# Fitting a minibinder to a DUF3795 protein

The surface covered by this binder is largely helical, with exposed prolines, histidines and aromatic rings lying among positively charged arginines and lysines. It belongs to a DUF3795 domain-containing protein from Eubacteriales, and the sequence used may be just one domain of it.

Target sequence: MIMPDAIPPELLAPCGMNCQVCYRHLTPRRACLGCRGGASNKPPHCRDCALKACAAERGVAFCAACSRFPCKSMAALEKTYQKRWGISLAETGRRAAAGEAEALLAGQRRRWLCTCGGVISLHDGVCSECGRPVD

The starting design was a 73-residue minibinder that met this surface with its third and fourth helices and nearby loops.

Starting sequence: QSMYEFFRDVLRRDFPRRFDEFLPALRVMRDNEDGIFFQLYYRQLRNGLWNDADKEDFAEFLLLFFRPRRHHR

Computed backbone of the complex, before any changes:
């Protein structure tokens, strides 16, 4: 997938995940349309995500806007993403909830841009367009 | 039957030629390190809620989320 000129703000999930760099969004077949999209083409844990459902029920665009943030489920997800990929979903969500989504996404666009112009997959650790690995 | 034993048996049954690929994930499951994803999957699969695509998505998830990590300085 070629990196868009600007990452759509609707690709920022309630938990702080940037769906533009998600392996399920970048797949050539049955691509997920983002956590704010419909249930189609989602793995079971995304289709039935408790964080997404809770944010919708509470009427917040981001979990970080909830008075109980970070909740137990959010803390568990944060631990996994920090351990596996060295990123903070909680910090991303806080910045988005604070009205900084445009600057946040501009920075993430630069971080995940391959030299070929493709999108680097967070989960795969390779460019989704050319396959070049990242260190 | 434990959650670990359940997933071990499902993976051995449904992906017999690929079973060794899931050993890192099974070790994490046995050690209970990242239980939030496994608890969701356990509940859904035990209740018969998965089609063949869901099983493939589960296999992909295990291989991406629980492969061995490298140490970096």
């Amino acid at each position: 997938m070629i990196m868009p000129d600007a990452i759509p703000p609707e690709l920022l999930a309630p938990c702080g995940m940037n769906c533009q760099v998600c392996y399920r969004h970048l797949t050539p077949r049955r691509a997920c349309l983002g956590c704010r999209g419909g249930a189609s083409n989602k793995p079971p844990h995304c289709r039935d995500c408790a964080l997404k459902a809770c944010a919708a029920e509470r009427g917040v665009a981001f979990c970080a806007a909830c008075s109980r943030f970070p909740c137990k489920s959010m803390a568990a997800l944060e631990k996994t993403y920090q351990k596996r990929w060295g990123i903070s979903l909680a910090e991303t969500g806080r910045r988005a909830a604070a009205g900084e989504a445009e600057a946040l996404l501009a920075g993430q666009r630069r971080r995940w841009l391959c030299t070929c112009g493709g999108v680097i997959s967070l989960h795969d650790g390779v460019c989704s367009e050319c396959g070049r690995p990242v260190d | 039957q434990s959650m670990y034993e359940f997933f071990r048996d499902v993976l051995r049954r449904d992906f017999p030629r690929r079973f060794d690929e899931f050993l890192p994930a099974l070790r994490v499951m046995r050690d209970n390190e990242d239980g939030i994803f496994f608890q969701l999957y356990y509940r859904q699969l035990r209740n018969g809620l998965w089609n063949d695509a869901d099983k493939e998505d589960f296999a992909e998830f295990l291989l991406l989320f629980f492969r061995p990590r490298r140490h970096h300085r």

Each design added mutations to the parent sequence, meaning the best binder up to that point, and was compared with it. Nothing was measured: the structures were predicted, and every change in binding reflects a model's assessment of the interface.

## Design 1: Positions 57 and 69

The first design combined D to I at position 57 with R to K at position 69. On the binder's fourth helix, D57 formed salt bridges with target R24 and R30 and touched P43. Loop residue R69 lay near the target's like-charged K83 and R84.

Predicted binding was far weaker, and the binder could not be placed reliably. Losing the salt bridges seems a likelier cause than exchanging two positive residues, though neither mutation was tested alone.

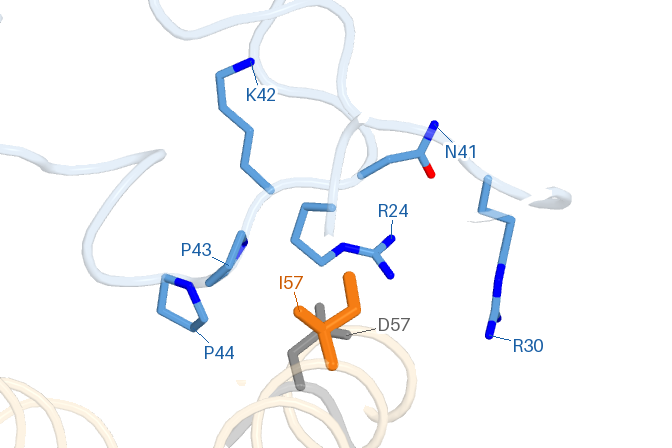
D to I at position 57, with the old side chain gray, the new one orange, and target residues including R24, R30 and P43 blue. Dashes in these pictures mark polar contacts in a single prediction; the description keeps to bonds found in a majority of the models.

## Design 2: Position 64

L to D at position 64 replaced a fourth-helix leucine that rested against target Y23 and D124.

This was a much poorer predicted binder, with no dependable docking geometry. Aspartate probably removed a nonpolar contact while bringing negative charge close to the target's D124.

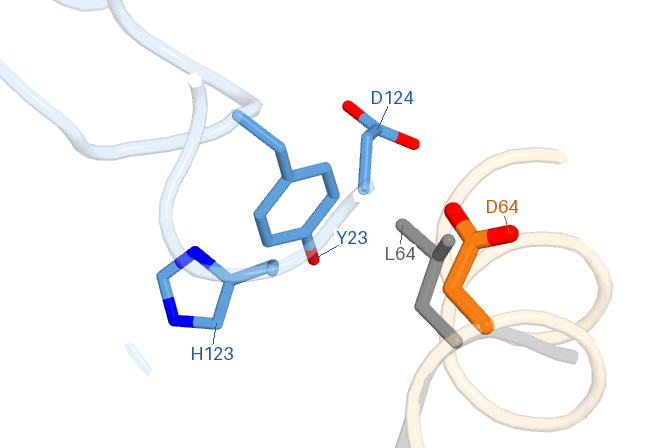
L to D at position 64, overlaid on the parent's pose beside target Y23, H123 and D124.

## Design 3: Positions 60 and 69

E to G at position 60 was paired with R to M at position 69. The binder's E60 leaned on target Y23 and formed a salt bridge with R24, while its R69 touched target K83.

The design underperformed in silico, and its placement was uncertain. Glycine cannot keep the salt bridge and may have loosened the fourth helix, but methionine could also have contributed.

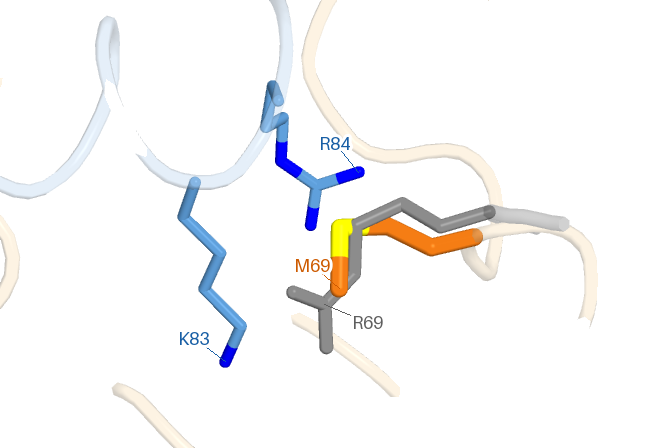
R to M at position 69, with target K83 and R84.

## Design 4: Positions 54 and 57

Two fourth-helix acids changed: D to K at position 54 and D to G at position 57. The first had contacted target P44 and R47, the second target R24, R30 and P43.

Together, the mutations were predicted to diminish binding sharply. No trustworthy complex emerged, plausibly because the target's arginines lost two acidic partners and faced a positive lysine instead.

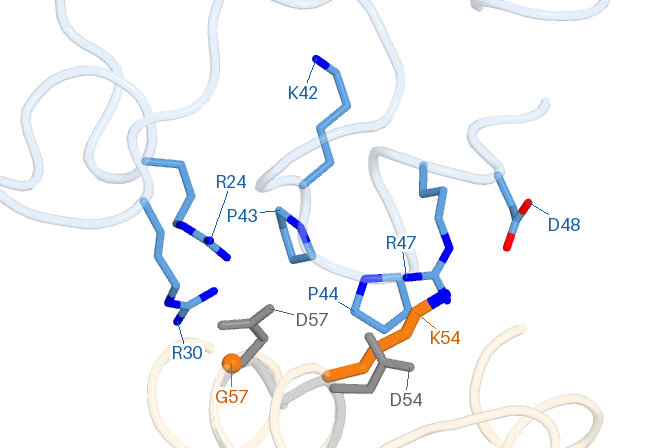
D to K at position 54 and D to G at position 57, overlaid on the parent's pose near target R24, R30 and R47.

## Design 5: Position 60

E to F at position 60 put an aromatic ring in place of the glutamate that met target Y23 and R24.

Predicted binding became much weaker, leaving the new contacts unresolved. Phenylalanine, like glycine in design 3, cannot form a salt bridge, which suggests that charge mattered more than bulk here.

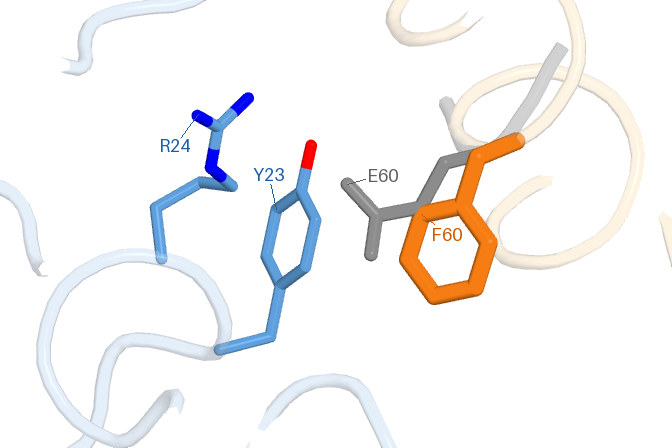
E to F at position 60, beside target Y23 and R24.

## Design 6: Positions 37 and 61

This design made F to I at position 37 and F to Y at position 61. Both rings, from the third and fourth helices respectively, touched target H45, and the first also reached L77.

Predicted binding was about the same. Both replacements still met target H45, perhaps the contact that mattered most. The contact with target L77 disappeared, as did a salt bridge from binder E33 to target K83.

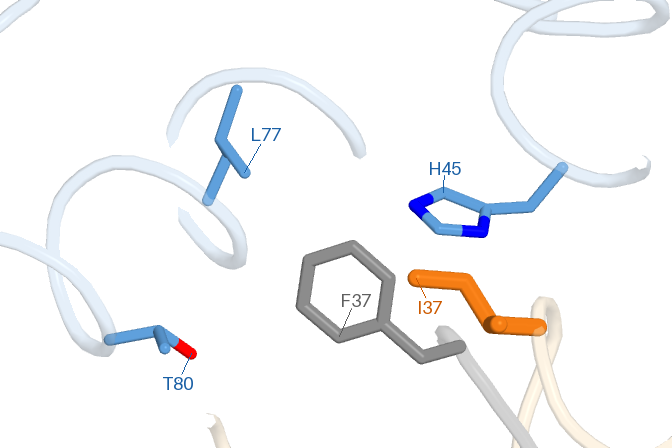
F to I at position 37, with target H45, L77 and T80.

## Design 7: Position 65

F to N at position 65 altered a fourth-helix residue nestled among target Y23, Y81, W85 and H123, with a backbone hydrogen bond to R84.

The result was a poorer predicted binder with no clear bound arrangement. Small, polar asparagine was probably a weak substitute for a ring within this aromatic cluster.

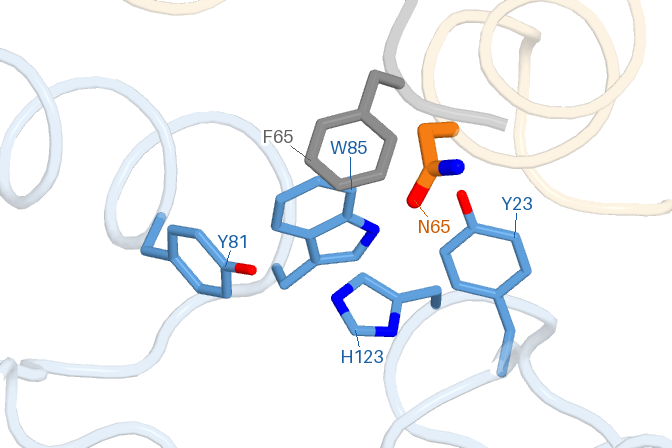
F to N at position 65, among target Y23, Y81, W85 and H123.

## Design 8: Positions 54 and 64

D to E at position 54 came with L to V at position 64. The aspartate had contacted target P44 and R47, and the leucine target Y23 and D124.

The design roughly matched the parent sequence in silico. Glutamate kept the salt bridge to target R47 but left P44, while valine touched target Y23 and H123. Binder R67 and H72 gained contacts with target D124 and D135, respectively. Preserving an acid and a nonpolar side chain apparently sufficed.

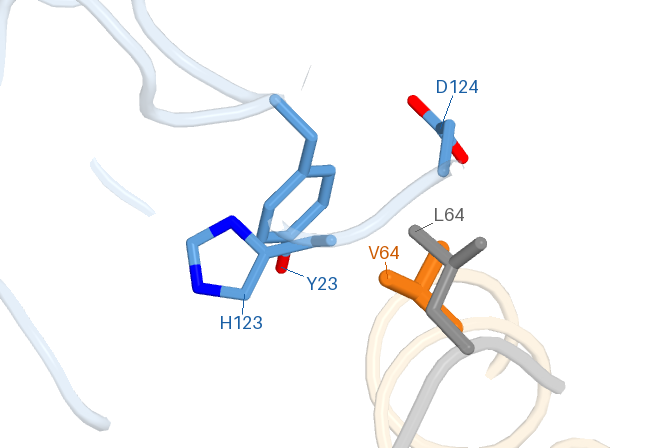
L to V at position 64, near target Y23, H123 and D124.

## Design 9: Position 37

Still working from the starting sequence, F to Y at position 37 added a hydroxyl to the ring lying against target H45 and L77.

Predicted binding was stronger, and this became the parent sequence. Tyrosine touched only target H45, while binder I36 gained contacts with target L77 and T80. That repacking may have outweighed two lost salt bridges, from binder E33 and D57 to target K83 and R30, respectively.

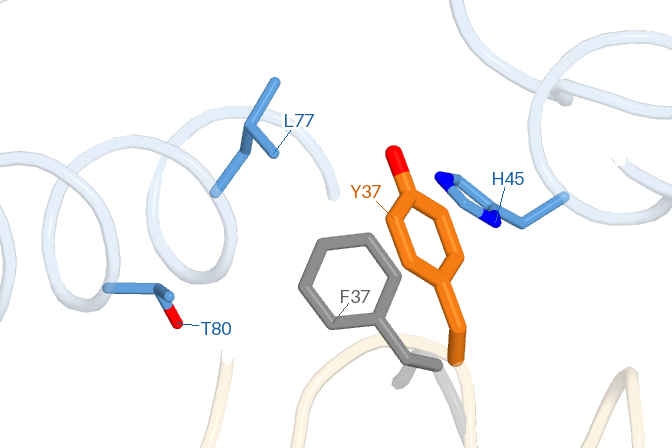
F to Y at position 37, with target H45, L77 and T80.

## Design 10: Position 36

I to T at position 36 changed the third-helix isoleucine now resting on target L77 and T80.

The mutation was predicted to diminish binding. Threonine only grazed target A76, probably being too small and polar to cover the patch. Binder D57 regained its salt bridge to target R30, which did not compensate.

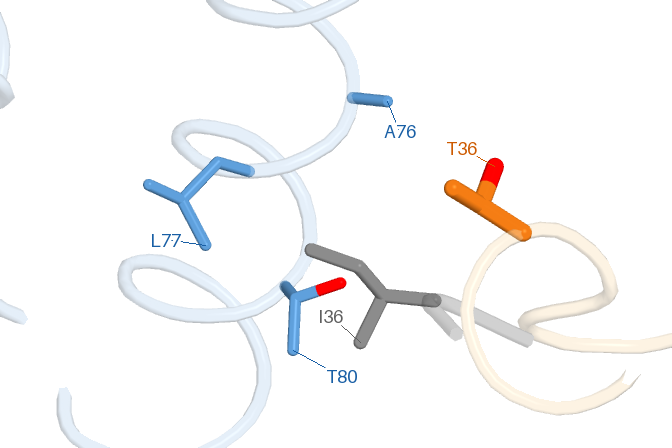
I to T at position 36, near target A76, L77 and T80.

## Design 11: Position 67

R to Y at position 67 replaced a loop arginine that hydrogen-bonded to the backbone of target H123 and D124. It also made a backbone hydrogen bond to the target's like-charged R84.

This design underperformed in silico. Tyrosine kept only the bond to target R84. Binder Y37 gained target L77, while binder I36 lost target T80. The bulky ring may have been awkward to accommodate without arginine's hydrogen bonds in return.

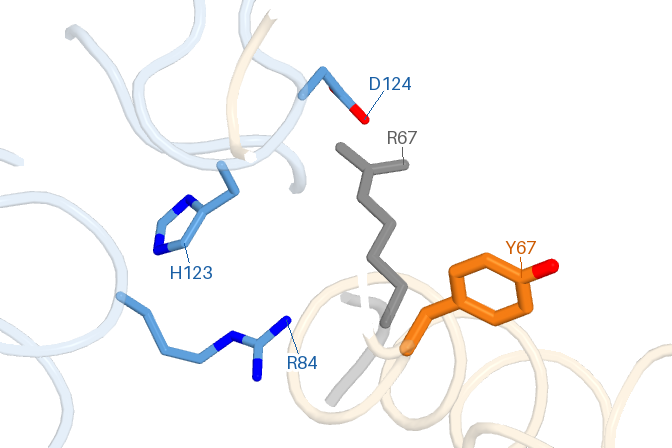
R to Y at position 67, with target R84, H123 and D124.

## Design 12: Position 65

F to H at position 65 exchanged the ring that, in this parent sequence, contacted target Y81, W85 and H123.

Predicted binding was weaker. Of those three, histidine reached only W85, although the backbone bond to target R84 survived. As with asparagine, a smaller, more polar side chain seemed to fill the cluster less well.

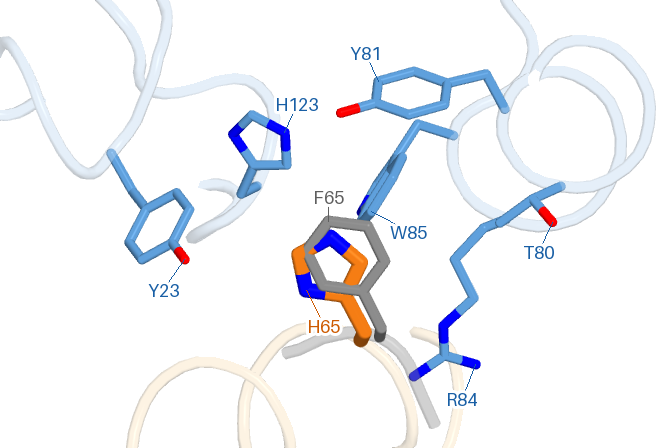
F to H at position 65, with target Y81, R84, W85 and H123.

## Design 13: Positions 41 and 57

Y to L at position 41 accompanied D to Y at position 57. The binder's third-helix Y41 lay against target P44 and H45, hydrogen-bonding to the latter. Its D57 paired with target R24 and touched P43.

This was a far poorer predicted binder, without a reliable fit to the target. Losing the hydrogen bond, the salt bridge or both could explain it.

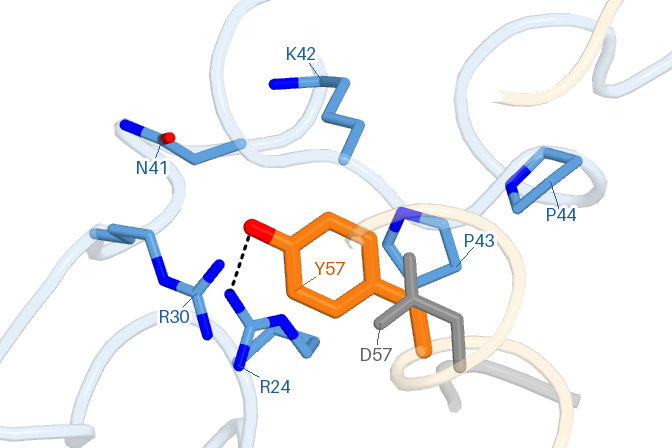
D to Y at position 57, near target R24, R30 and P43.

## Design 14: Positions 64 and 67

L to V at position 64 returned, now with R to G at position 67. The leucine touched target Y23, H123 and D124, while the arginine bonded to target R84, H123 and D124.

The pair was predicted to boost binding and was carried forward. Valine met target Y23, W85 and H123. Both new residues made backbone hydrogen bonds to target R84, and binder R69 gained a bond to that residue's backbone. Glycine may have eased charge repulsion and freed the loop, but neither mutation was tested alone.

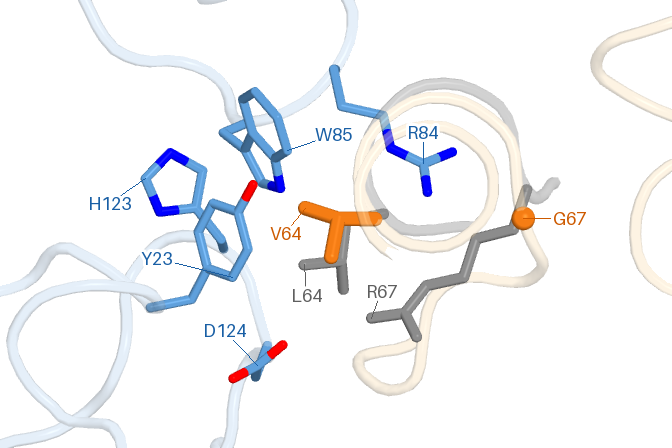
L to V at position 64 and R to G at position 67, with target Y23, R84, W85, H123 and D124.

## Design 15: Position 50

W to L at position 50 changed a loop tryptophan that had no consistent target contact in this parent sequence.

The design outperformed its parent in silico and replaced it. Leucine settled against target P44, and binder Y41 gained a hydrogen bond to the backbone of target H45. The smaller side chain probably fitted more easily beside the proline.

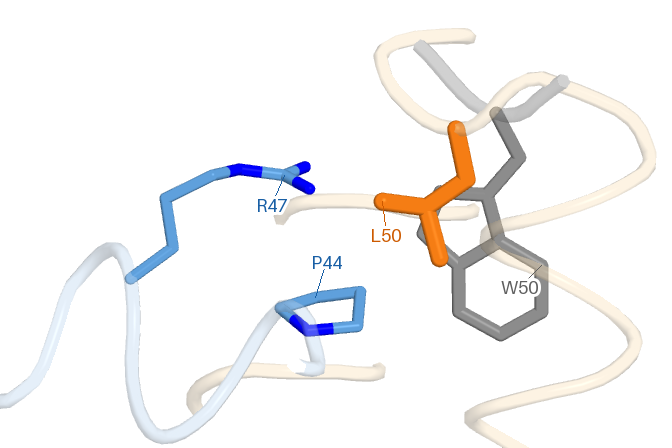
W to L at position 50, near target P44 and R47.

## Design 16: Position 31

D to E at position 31 lengthened a second-helix acid that made no lasting contact with the target.

Predicted binding was essentially unchanged. Glutamate also stayed off the interface, which likely explains the tolerance, although binder R70 picked up a contact with target D124.

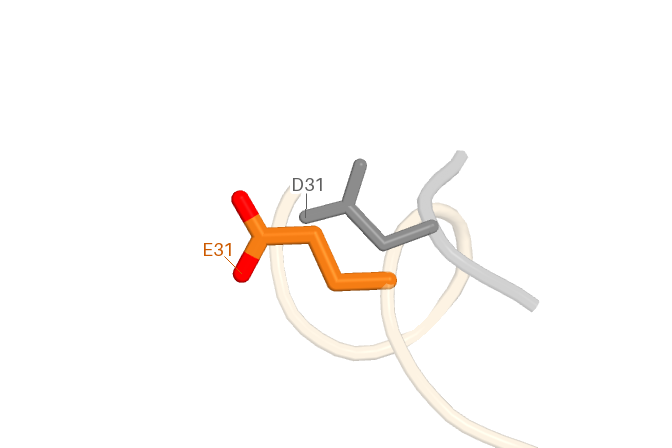
D to E at position 31, with no target residue close enough to draw.

## Design 17: Position 72

H to E at position 72 placed an acid in the binder's tail, where histidine had no regular target partner.

This was a comparable predicted binder. Glutamate found no partner either, and a new contact between binder R70 and target V126 brought no evident benefit.

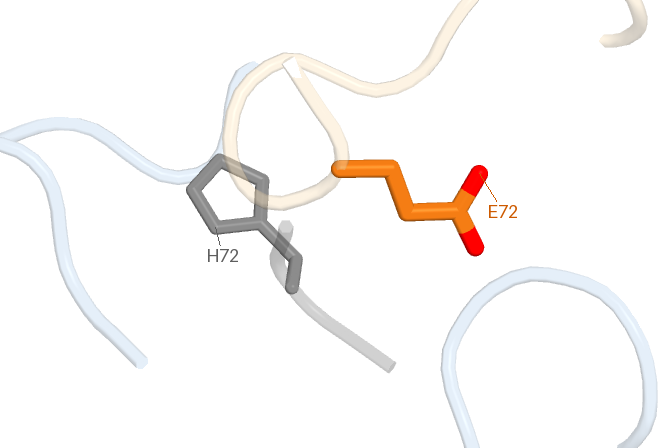
H to E at position 72, with the parent overlaid on the new pose and no target residue in drawing range.

## Design 18: Position 41

Y to W at position 41 enlarged the ring that rested on target P44 and H45 and hydrogen-bonded to the histidine's side chain and backbone.

Predicted binding was far weaker. Tryptophan touched both residues but made neither hydrogen bond, and binder F65 lost contact with target T80. Tyrosine's size and hydroxyl probably both mattered, consistent with design 13.

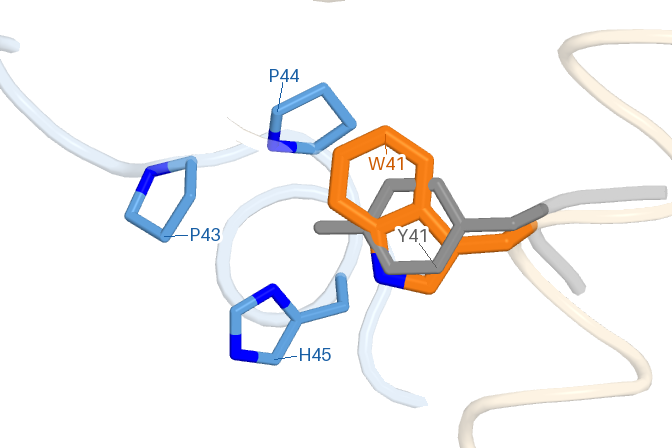
Y to W at position 41, beside target P43, P44 and H45.

## Design 19: Positions 35 and 38

G to N at position 35, in a loop, was combined with F to A at position 38, in the third helix. Neither original residue consistently touched the target.

This was a better predicted binder, and both mutations were kept. Asparagine hydrogen-bonded to target T80, and binder N32 to target K83, although binder Y41 lost its bond to the backbone of target H45. The new bonds may explain the gain, but alanine, still off the interface, could have helped indirectly.

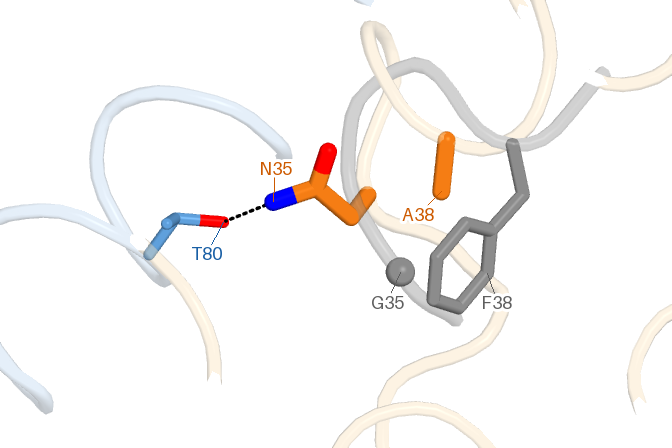
G to N at position 35 and F to A at position 38, with target T80.

## What this target wants from a binder

Design 19 was the best overall, with far stronger predicted binding than the start. Its new residues were N35, Y37, A38, L50, V64 and G67.

Final sequence: QSMYEFFRDVLRRDFPRRFDEFLPALRVMRDNEDNIYAQLYYRQLRNGLLNDADKEDFAEFLLVFFGPRRHHR

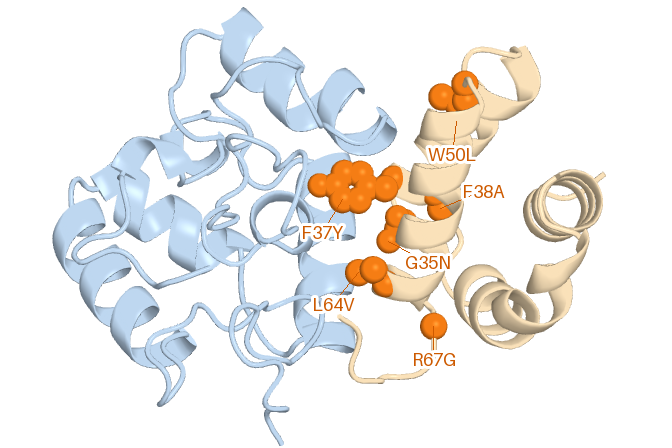
The final complex, with the target pale blue, the binder pale orange and side chains that differ from the start as orange spheres.

The predictions favored acids at binder positions 54, 57 and 60, facing target R47 and R24. Around target P44 and H45, they favored tyrosines at binder positions 37 and 41 and leucine at 50, with either phenylalanine or tyrosine tolerated at 61. They also preferred nonpolar isoleucine at 36, valine or leucine at 64, and phenylalanine at 65 in the target's aromatic cluster. Asparagine at 35 with alanine at 38, and valine at 64 with glycine at 67, were favored as pairs.

The same predictions argued against removing the fourth helix's interface acids, putting polar residues at 36, 64 or 65, placing tyrosine at 67, or replacing the binder's hydrogen-bonding Y41.